Designing a nanobody against an XRE family transcriptional regulator

The target, a bacterial XRE family transcriptional regulator, has this sequence: MKLYGYRGKSNISGLRIRQARVKRKFSQEDLAKKLQLIGLDITQKTISNIENGNRIVPDYELQFYAKVLQVGILWLLGMTDDKS

The binder is a nanobody that starts as: QVKLEESGGGSVQTGGSLRLTCAASGRTDSILAMGWFRQAPGKEREFVSGISLSIGTTGYADSVKGRFTISRDNAKNTVDLQMNSLKPEDTAIYYCAALMSIDGDGTNSLYVYWGQGTQVTVSS

This is the structural model for those sequences.
Amino acid sequence: MKLYGYRGKSNISGLRIRQARVKRKFSQEDLAKKLQLIGLDITQKTISNIENGNRIVPDYELQFYAKVLQVGILWLLGMTDDKS
Amino acid sequence: QVKLEESGGGSVQTGGSLRLTCAASGRTDSILAMGWFRQAPGKEREFVSGISLSIGTTGYADSVKGRFTISRDNAKNTVDLQMNSLKPEDTAIYYCAALMSIDGDGTNSLYVYWGQGTQVTVSS
Repeated sequence: MKLYGYRGKSNISGLRIRQARVKRKFSQEDLAKKLQLIGLDITQKTISNIENGNRIVPDYELQFYAKVLQVGILWLLGMTDDKS
Repeated sequence: QVKLEESGGGSVQTGGSLRLTCAASGRTDSILAMGWFRQAPGKEREFVSGISLSIGTTGYADSVKGRFTISRDNAKNTVDLQMNSLKPEDTAIYYCAALMSIDGDGTNSLYVYWGQGTQVTVSS
């Protein structure tokens, strides 16, 4: 049993992270490099695990994904259909 | 376009220190973050350290935490990497990298630009 599971997943933002990444035509490795440059030390493998719902996304990481993927945090969390 | 020039590389003995500098020129107003990657012979290029110019965060690869410090000088558009307690495993070509927005608003035009690299050699 996972310590921080929610509806069988370790996060709720992974699907929209993947959706936004694919729309910008970034590979997972491209996304990793961009995140690393702005201060989030994360690998392509970790991004894959996030997108598949298999890795917890702490709240402090959301600002990095939002910045690089040019989407709002509320959109990443599924709280709005407006990507702003 | 942006131009990235690395300096400060060289040879030192184990335990020594070096300071790398990356100077950005050209379209520097579109730089969102700068940092360093390195590549040893026969290995893939790997992240070393980065600094966000927009949100103020710094990041380090686990292998360099506590030994390397990244800093920036806004007045000179430079980013420095202070490398202390150097080990033979740190031997590599060190590349400056910049995350750039072509149109200045950070839309679908985000690219990583690379310098030519500077050699760091740490001898036993």

Residues are numbered sequentially along each chain, not by an antibody scheme. Every structure and outcome here is computed, and nothing has been measured.

The site centers on a target helix carrying K33, K34, Q36, L37 and I38, followed by loop residues G39 and D41. Nearby lies a helix with Q63, F64, K67 and V68, with R24, F26 and Q70 flanking the site. Initially, the binder's A33, F37, A97 and V112 surround target L37, while its CDR2 loop reaches I38 and F64. Each variant is compared with the working design, the best one so far.

If I51->L and T57->W go into CDR2, is the predicted complex more or less stable? Less stable. Binder I51 makes a backbone hydrogen bond with target L37, while binder T57 bonds to the backbone of target I38 and rests against F64. The variant has no reliable pose. Tryptophan lacks threonine's hydroxyl and needs much more room, but either change could be responsible.

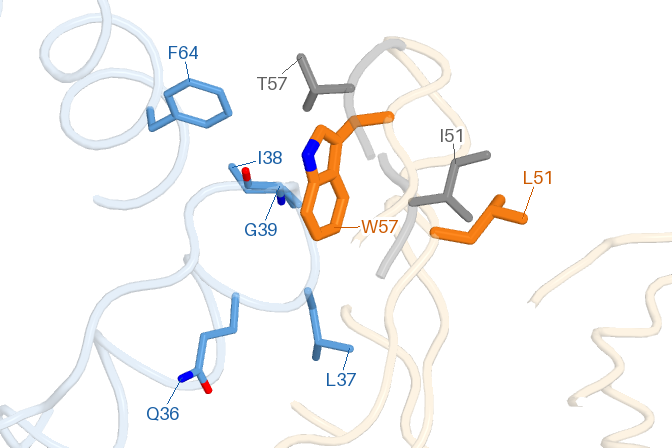
T57->W and I51->L near target L37, I38 and F64, with old side chains in gray, new ones in orange and target residues in blue. Here and below, any dashes link polar atoms that lie close in one sampled model; only those that persist from model to model count as bonds in the text.

Is a CDR2 variant with I55->V and T57->D predicted to be affinity-enhancing, affinity-reducing or neutral? Affinity-reducing. Binder I55 only grazes target Q63, so T57 has more contact to lose. The variant cannot be placed with confidence, though a negative charge may sit poorly beside the target's greasy I38 and F64.

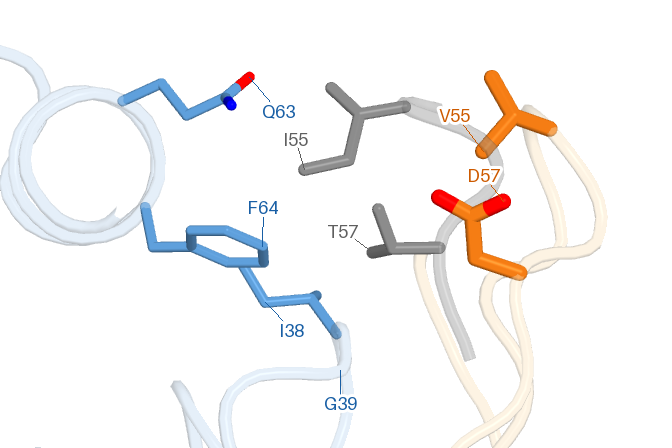
T57->D and I55->V near target I38, Q63 and F64.

How do G50->Q and G59->H, both in CDR2, change the modelled interaction? They weaken it. Binder G50 lightly touches target Q36 and L37, and G59 brushes target G39. No dependable pose emerges after the changes, perhaps because at least one glycine sits where a side chain will not fit.

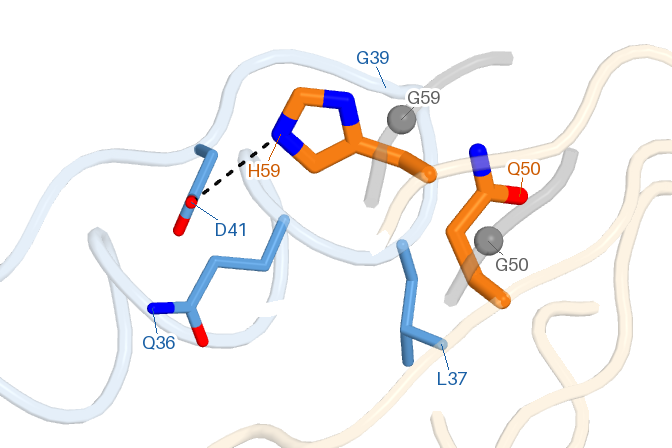
G50->Q and G59->H near target Q36, L37, G39 and D41.

Is a CDR2 variant with S54->N and T57->F expected to bind less well than the working design? Yes, less well. Binder S54 hardly reaches target K67, and phenylalanine cannot repeat the hydrogen bond from T57 to target I38. That loss may matter here, but the pose is too uncertain to say.

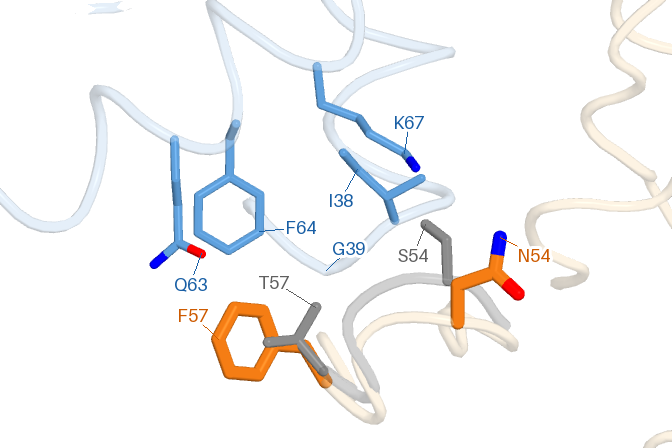
T57->F and S54->N near target I38, F64 and K67.

What do A33->M in CDR1 and G106->S in CDR3 do to predicted binding strength? It decreases. Binder A33 nestles against target L37 and I38, whereas G106 has no lasting contact. The variant finds no clear placement, plausibly because methionine overfills the space that alanine occupies.

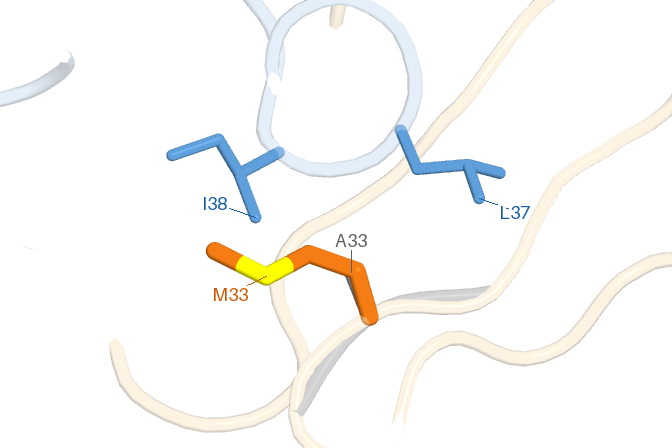
A33->M beside target L37 and I38, with the variant laid onto the earlier design's pose.

With S109->T and V112->I in CDR3, is the nanobody predicted to be a tighter or a looser binder? Tighter. Binder S109 has no steady partner, but T109 hydrogen-bonds to target R24 and leans on F26. Binder V112 touches target L37, and the longer I112 also reaches K33 and K34, whose hydrocarbon stems suit a greasy neighbor. These gains seem to outweigh losing the backbone bond from binder I51 and bringing binder E44 near the like-charged target E29. Both changes enter the working design.

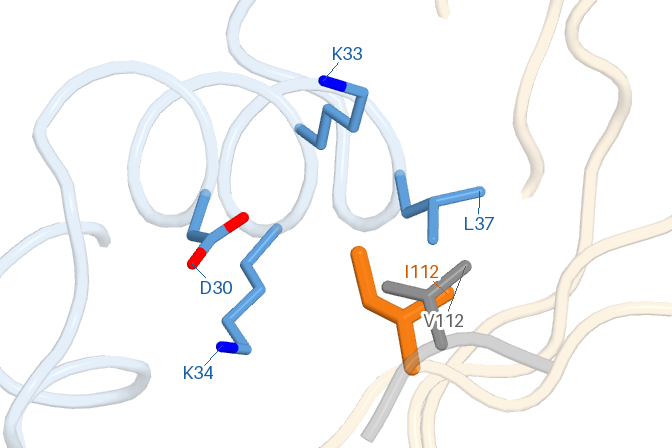
V112->I beside target K33, K34 and L37.

Would S52->I in CDR2 and L110->Y in CDR3 make the modelled complex more or less stable? Much less stable. Binder S52 lies against target I38, and L110 against V68 and Q70. With both enlarged, no credible pose remains. A branched side chain at 52 or a rigid ring at 110 may crowd these surfaces.

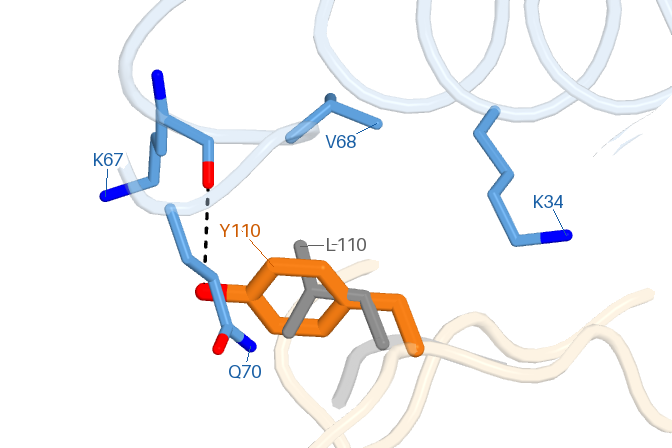
L110->Y near target K34, V68 and Q70.

Do A33->G in CDR1 and T57->F in CDR2 enhance predicted affinity, reduce it or leave it alone? They enhance it. Binder G33 only skims target L37 and I38, which alanine presses against, and F57 trades the hydrogen bond to I38 for contact with target F64. Elsewhere, binder M34 gains a backbone bond with target L37, binder L32 meets target K67, and binder K65 forms a salt bridge with target D41. Binder T107 and T109 let go of target R24, and T109 also leaves F26.

T57->F also appears in an earlier variant that fares worse, so its company seems to matter. Perhaps removing the methyl at 33 lets the binder settle differently against the helix. Both changes are kept.

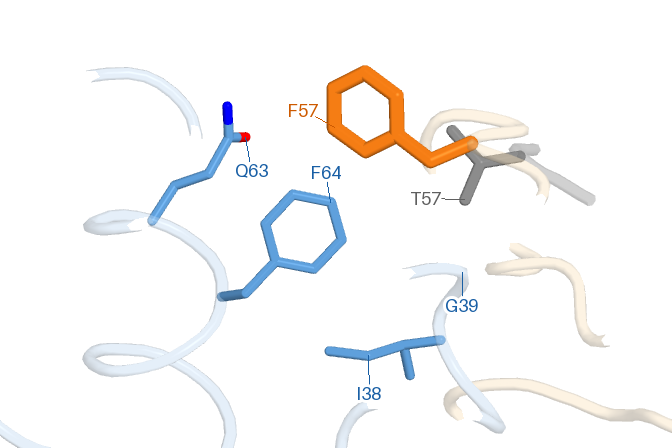
T57->F near target I38, Q63 and F64.

How would M34->P in CDR1 and T58->M in CDR2 affect the predicted interaction? They would weaken it. Proline has no backbone NH and constrains the chain, which probably explains why binder position 34 loses its hydrogen bond with target L37. Position 58 just brushes target G39 either way. Binder L32 also leaves target K67. New backbone bonds from binder I51 and S52 to target L37 and I38, and contact between binder I55 and target Q63, apparently do not compensate.

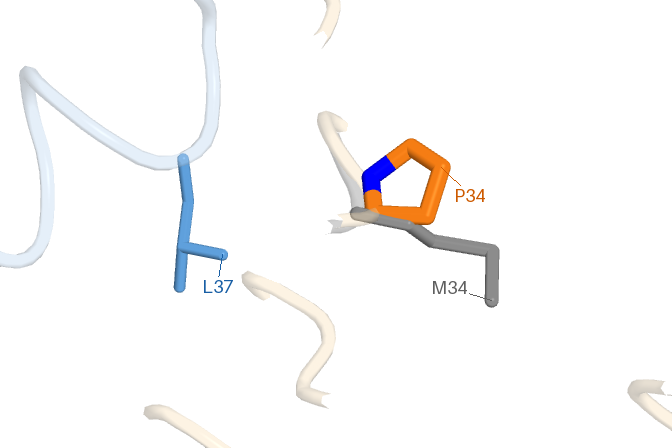
M34->P beside target L37.

Do F57->R and T58->R in CDR2 leave the nanobody binding less well in the prediction? No, it is expected to bind better. Binder R57 keeps the contact with target F64 and adds packing and a hydrogen bond at the backbone of target G39. Arginine's long stem and polar tip seem suited to this mixed surface. R58, like threonine, scarcely touches G39. In CDR3, T107 and T109 regain target R24 and F26 respectively, and the L110 backbone bonds to target K34. Both arginines are carried forward.

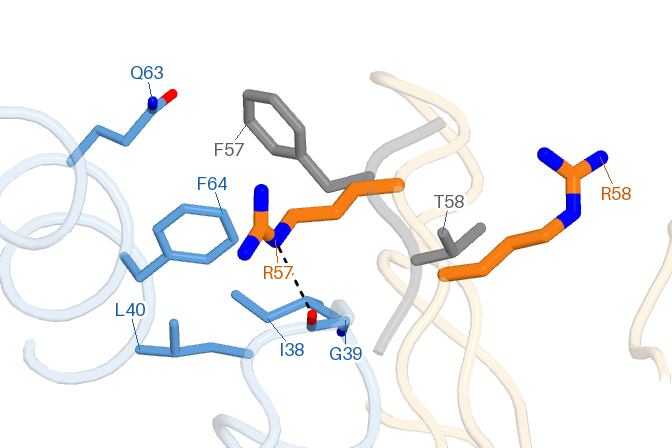
F57->R and T58->R near target I38, G39 and F64.

What is the impact of G33->D and G35->S, both in CDR1, on computed binding strength? It decreases sharply. Both binder glycines lie lightly against target L37, and G33 also against I38. The variant's position is unresolved, but adding polar side chains here, one of them charged, is likely costly against such a hydrophobic patch.

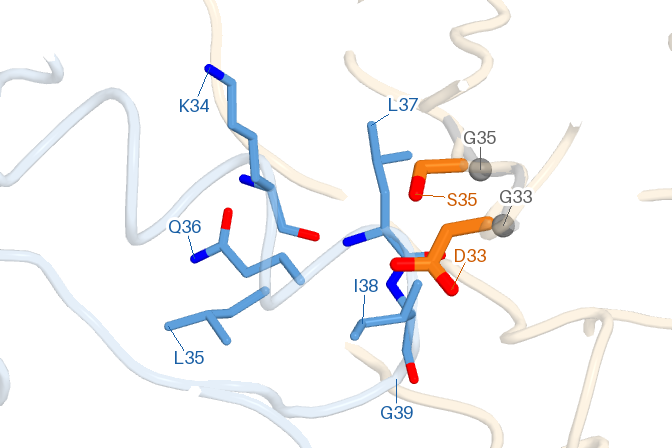
G33->D and G35->S near target L37 and I38, with the variant laid onto the earlier design's pose.

Relative to the working design, do S52->D in CDR2 and L110->M in CDR3 give tighter or looser predicted binding? Tighter. Binder D52 stays against target I38 and adds a salt bridge with K67. Binder L110 touches target V68 and bonds through its backbone to K34, whereas M110 gives up that bond and lies across K34, V68 and Q70. Binder N108 takes over from T107 in making a backbone bond to target R24, and T109 leaves F26. Charge pairing and a flexible chain could each be helping, and the working design takes both changes.

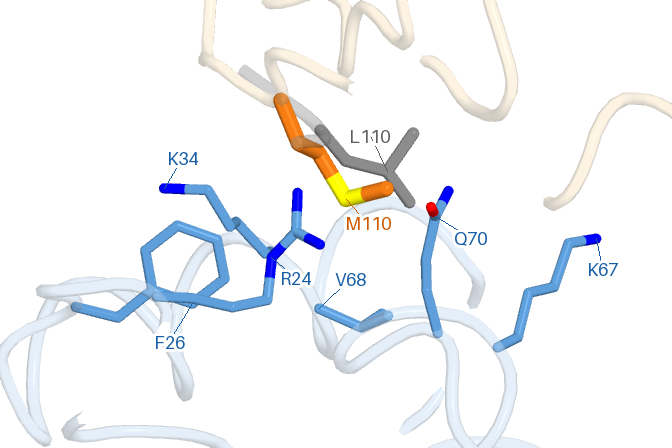
L110->M beside target K34, V68 and Q70.

If R57->F in CDR2 and N108->S in CDR3 go in, is the complex expected to be more or less stable? Less stable. The binder adopts a different pose, with F57 against target I38 and K67 where arginine meets F64. Binder N108 hydrogen-bonds to target R24 and Q70, but S108 bonds to target D30 instead. Losing the asparagine's links may release this edge of the interface, although the shift cannot be assigned to one change.

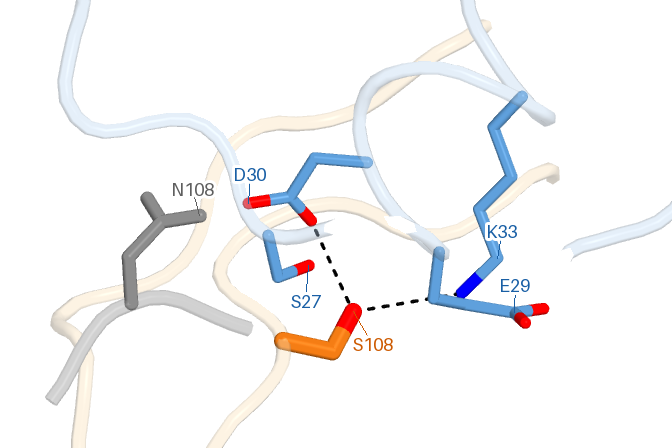
N108->S near target E29, D30 and K33, with the old binder laid onto the new pose.

Is the variant with G35->S in CDR1 and M110->F in CDR3 affinity-enhancing, affinity-reducing or neutral in the model? Strongly affinity-reducing. Binder G35 sits just beside target L37, and M110 spans target K34, V68 and Q70. No trustworthy pose results. Both a serine at 35 and a ring at 110 have featured in earlier large setbacks, so either could be the misfit.

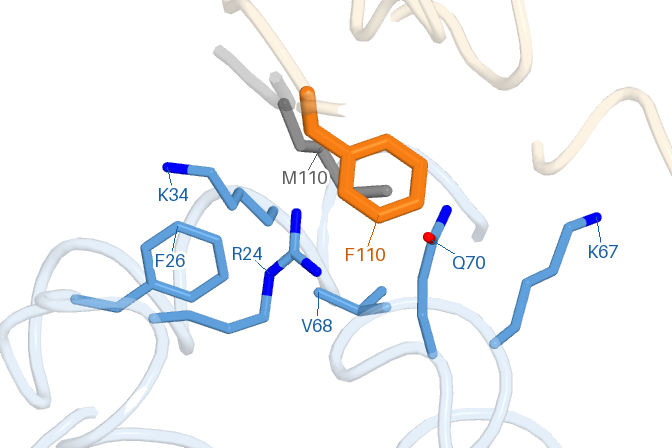
M110->F near target K34, V68 and Q70, with the variant laid onto the earlier design's pose.

How does S54->N alone, in CDR2, change the predicted interaction? It likely does not change it. Neither serine nor asparagine holds a steady contact with the target, which suggests that this position matters little in the current pose. The working design keeps S54.

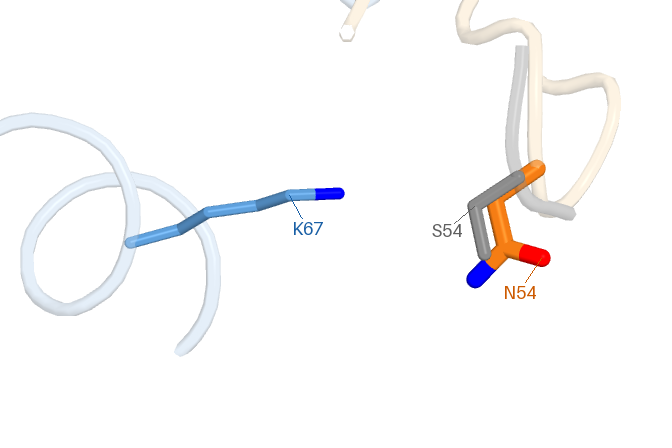
S54->N near target K67.

Would R58->T in CDR2 make the nanobody a poorer predicted binder? No, it is modelled to bind better. Both side chains merely graze target G39, so the local contacts do not explain the gain. The one new link is distant, a hydrogen bond from binder S101 to target Q70. The threonine is kept, and its advantage suggests that R57 is the useful member of the earlier arginine pair.

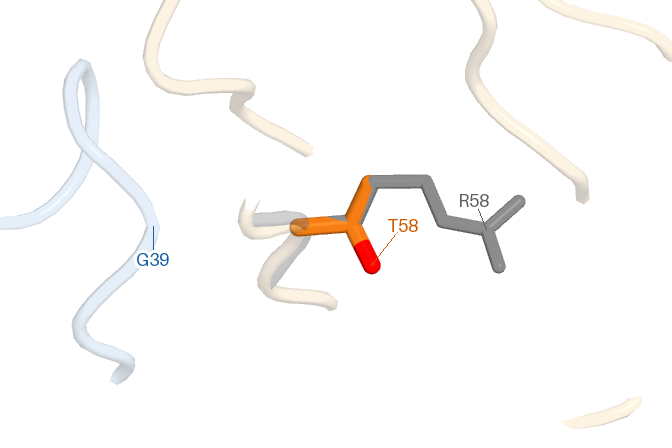
R58->T near target G39.

What happens to predicted binding strength with G33->K and G35->R in CDR1? It decreases greatly. Long, positive side chains replace the binder glycines facing target L37 and I38, and the complex has no convincing pose. Crowding and buried charge are plausible causes, perhaps with repulsion from the target's nearby lysines.

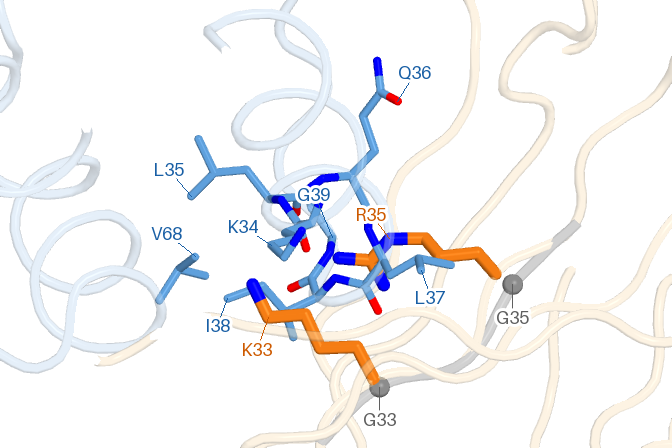
G33->K and G35->R near target K34, L37 and I38, with the variant laid onto the earlier design's pose.

The best design overall carries A33->G, S52->D, T57->R, S109->T, L110->M and V112->I. It has a confidently modelled interface and is predicted to bind far better than the starting nanobody. Its sequence is: QVKLEESGGGSVQTGGSLRLTCAASGRTDSILGMGWFRQAPGKEREFVSGIDLSIGRTGYADSVKGRFTISRDNAKNTVDLQMNSLKPEDTAIYYCAALMSIDGDGTNTMYIYWGQGTQVTVSS

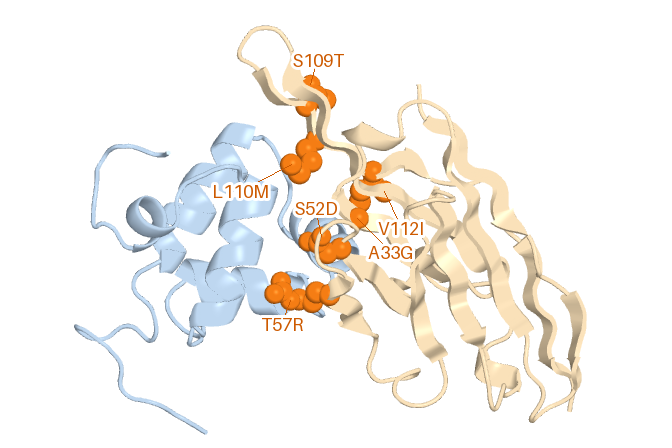
The whole final complex, with the target in pale blue, the binder in pale orange and side chains that differ from the start as orange spheres.

For this target, the predictions favor a close, greasy fit around its L37 and the stems of its K33 and K34, supplied by binder F37, A97, L99, I112 and W114. They favor glycine at binder positions 33 and 35, alongside the backbone bond from binder M34 to target L37. At binder 110, a flexible methionine suits target K34, V68 and Q70.

Around that core they favor polar partners. Binder D52 pairs with target K67 and binder K65 with target D41. Binder R57 rests on target F64 and, in the final pose, bonds to Q63, while binder N108 and S101 hold target R24 and Q70 respectively. Binder 54 tolerates serine or asparagine, and threonine does better than arginine at 58.

The predictions argue against bulk or charge at binder 33, any of the side chains tried at 35, 50 and 59, proline at 34 and aromatic rings at 110. Because these changes come in pairs, each warning is an inference about a position and may depend on the rest of the design.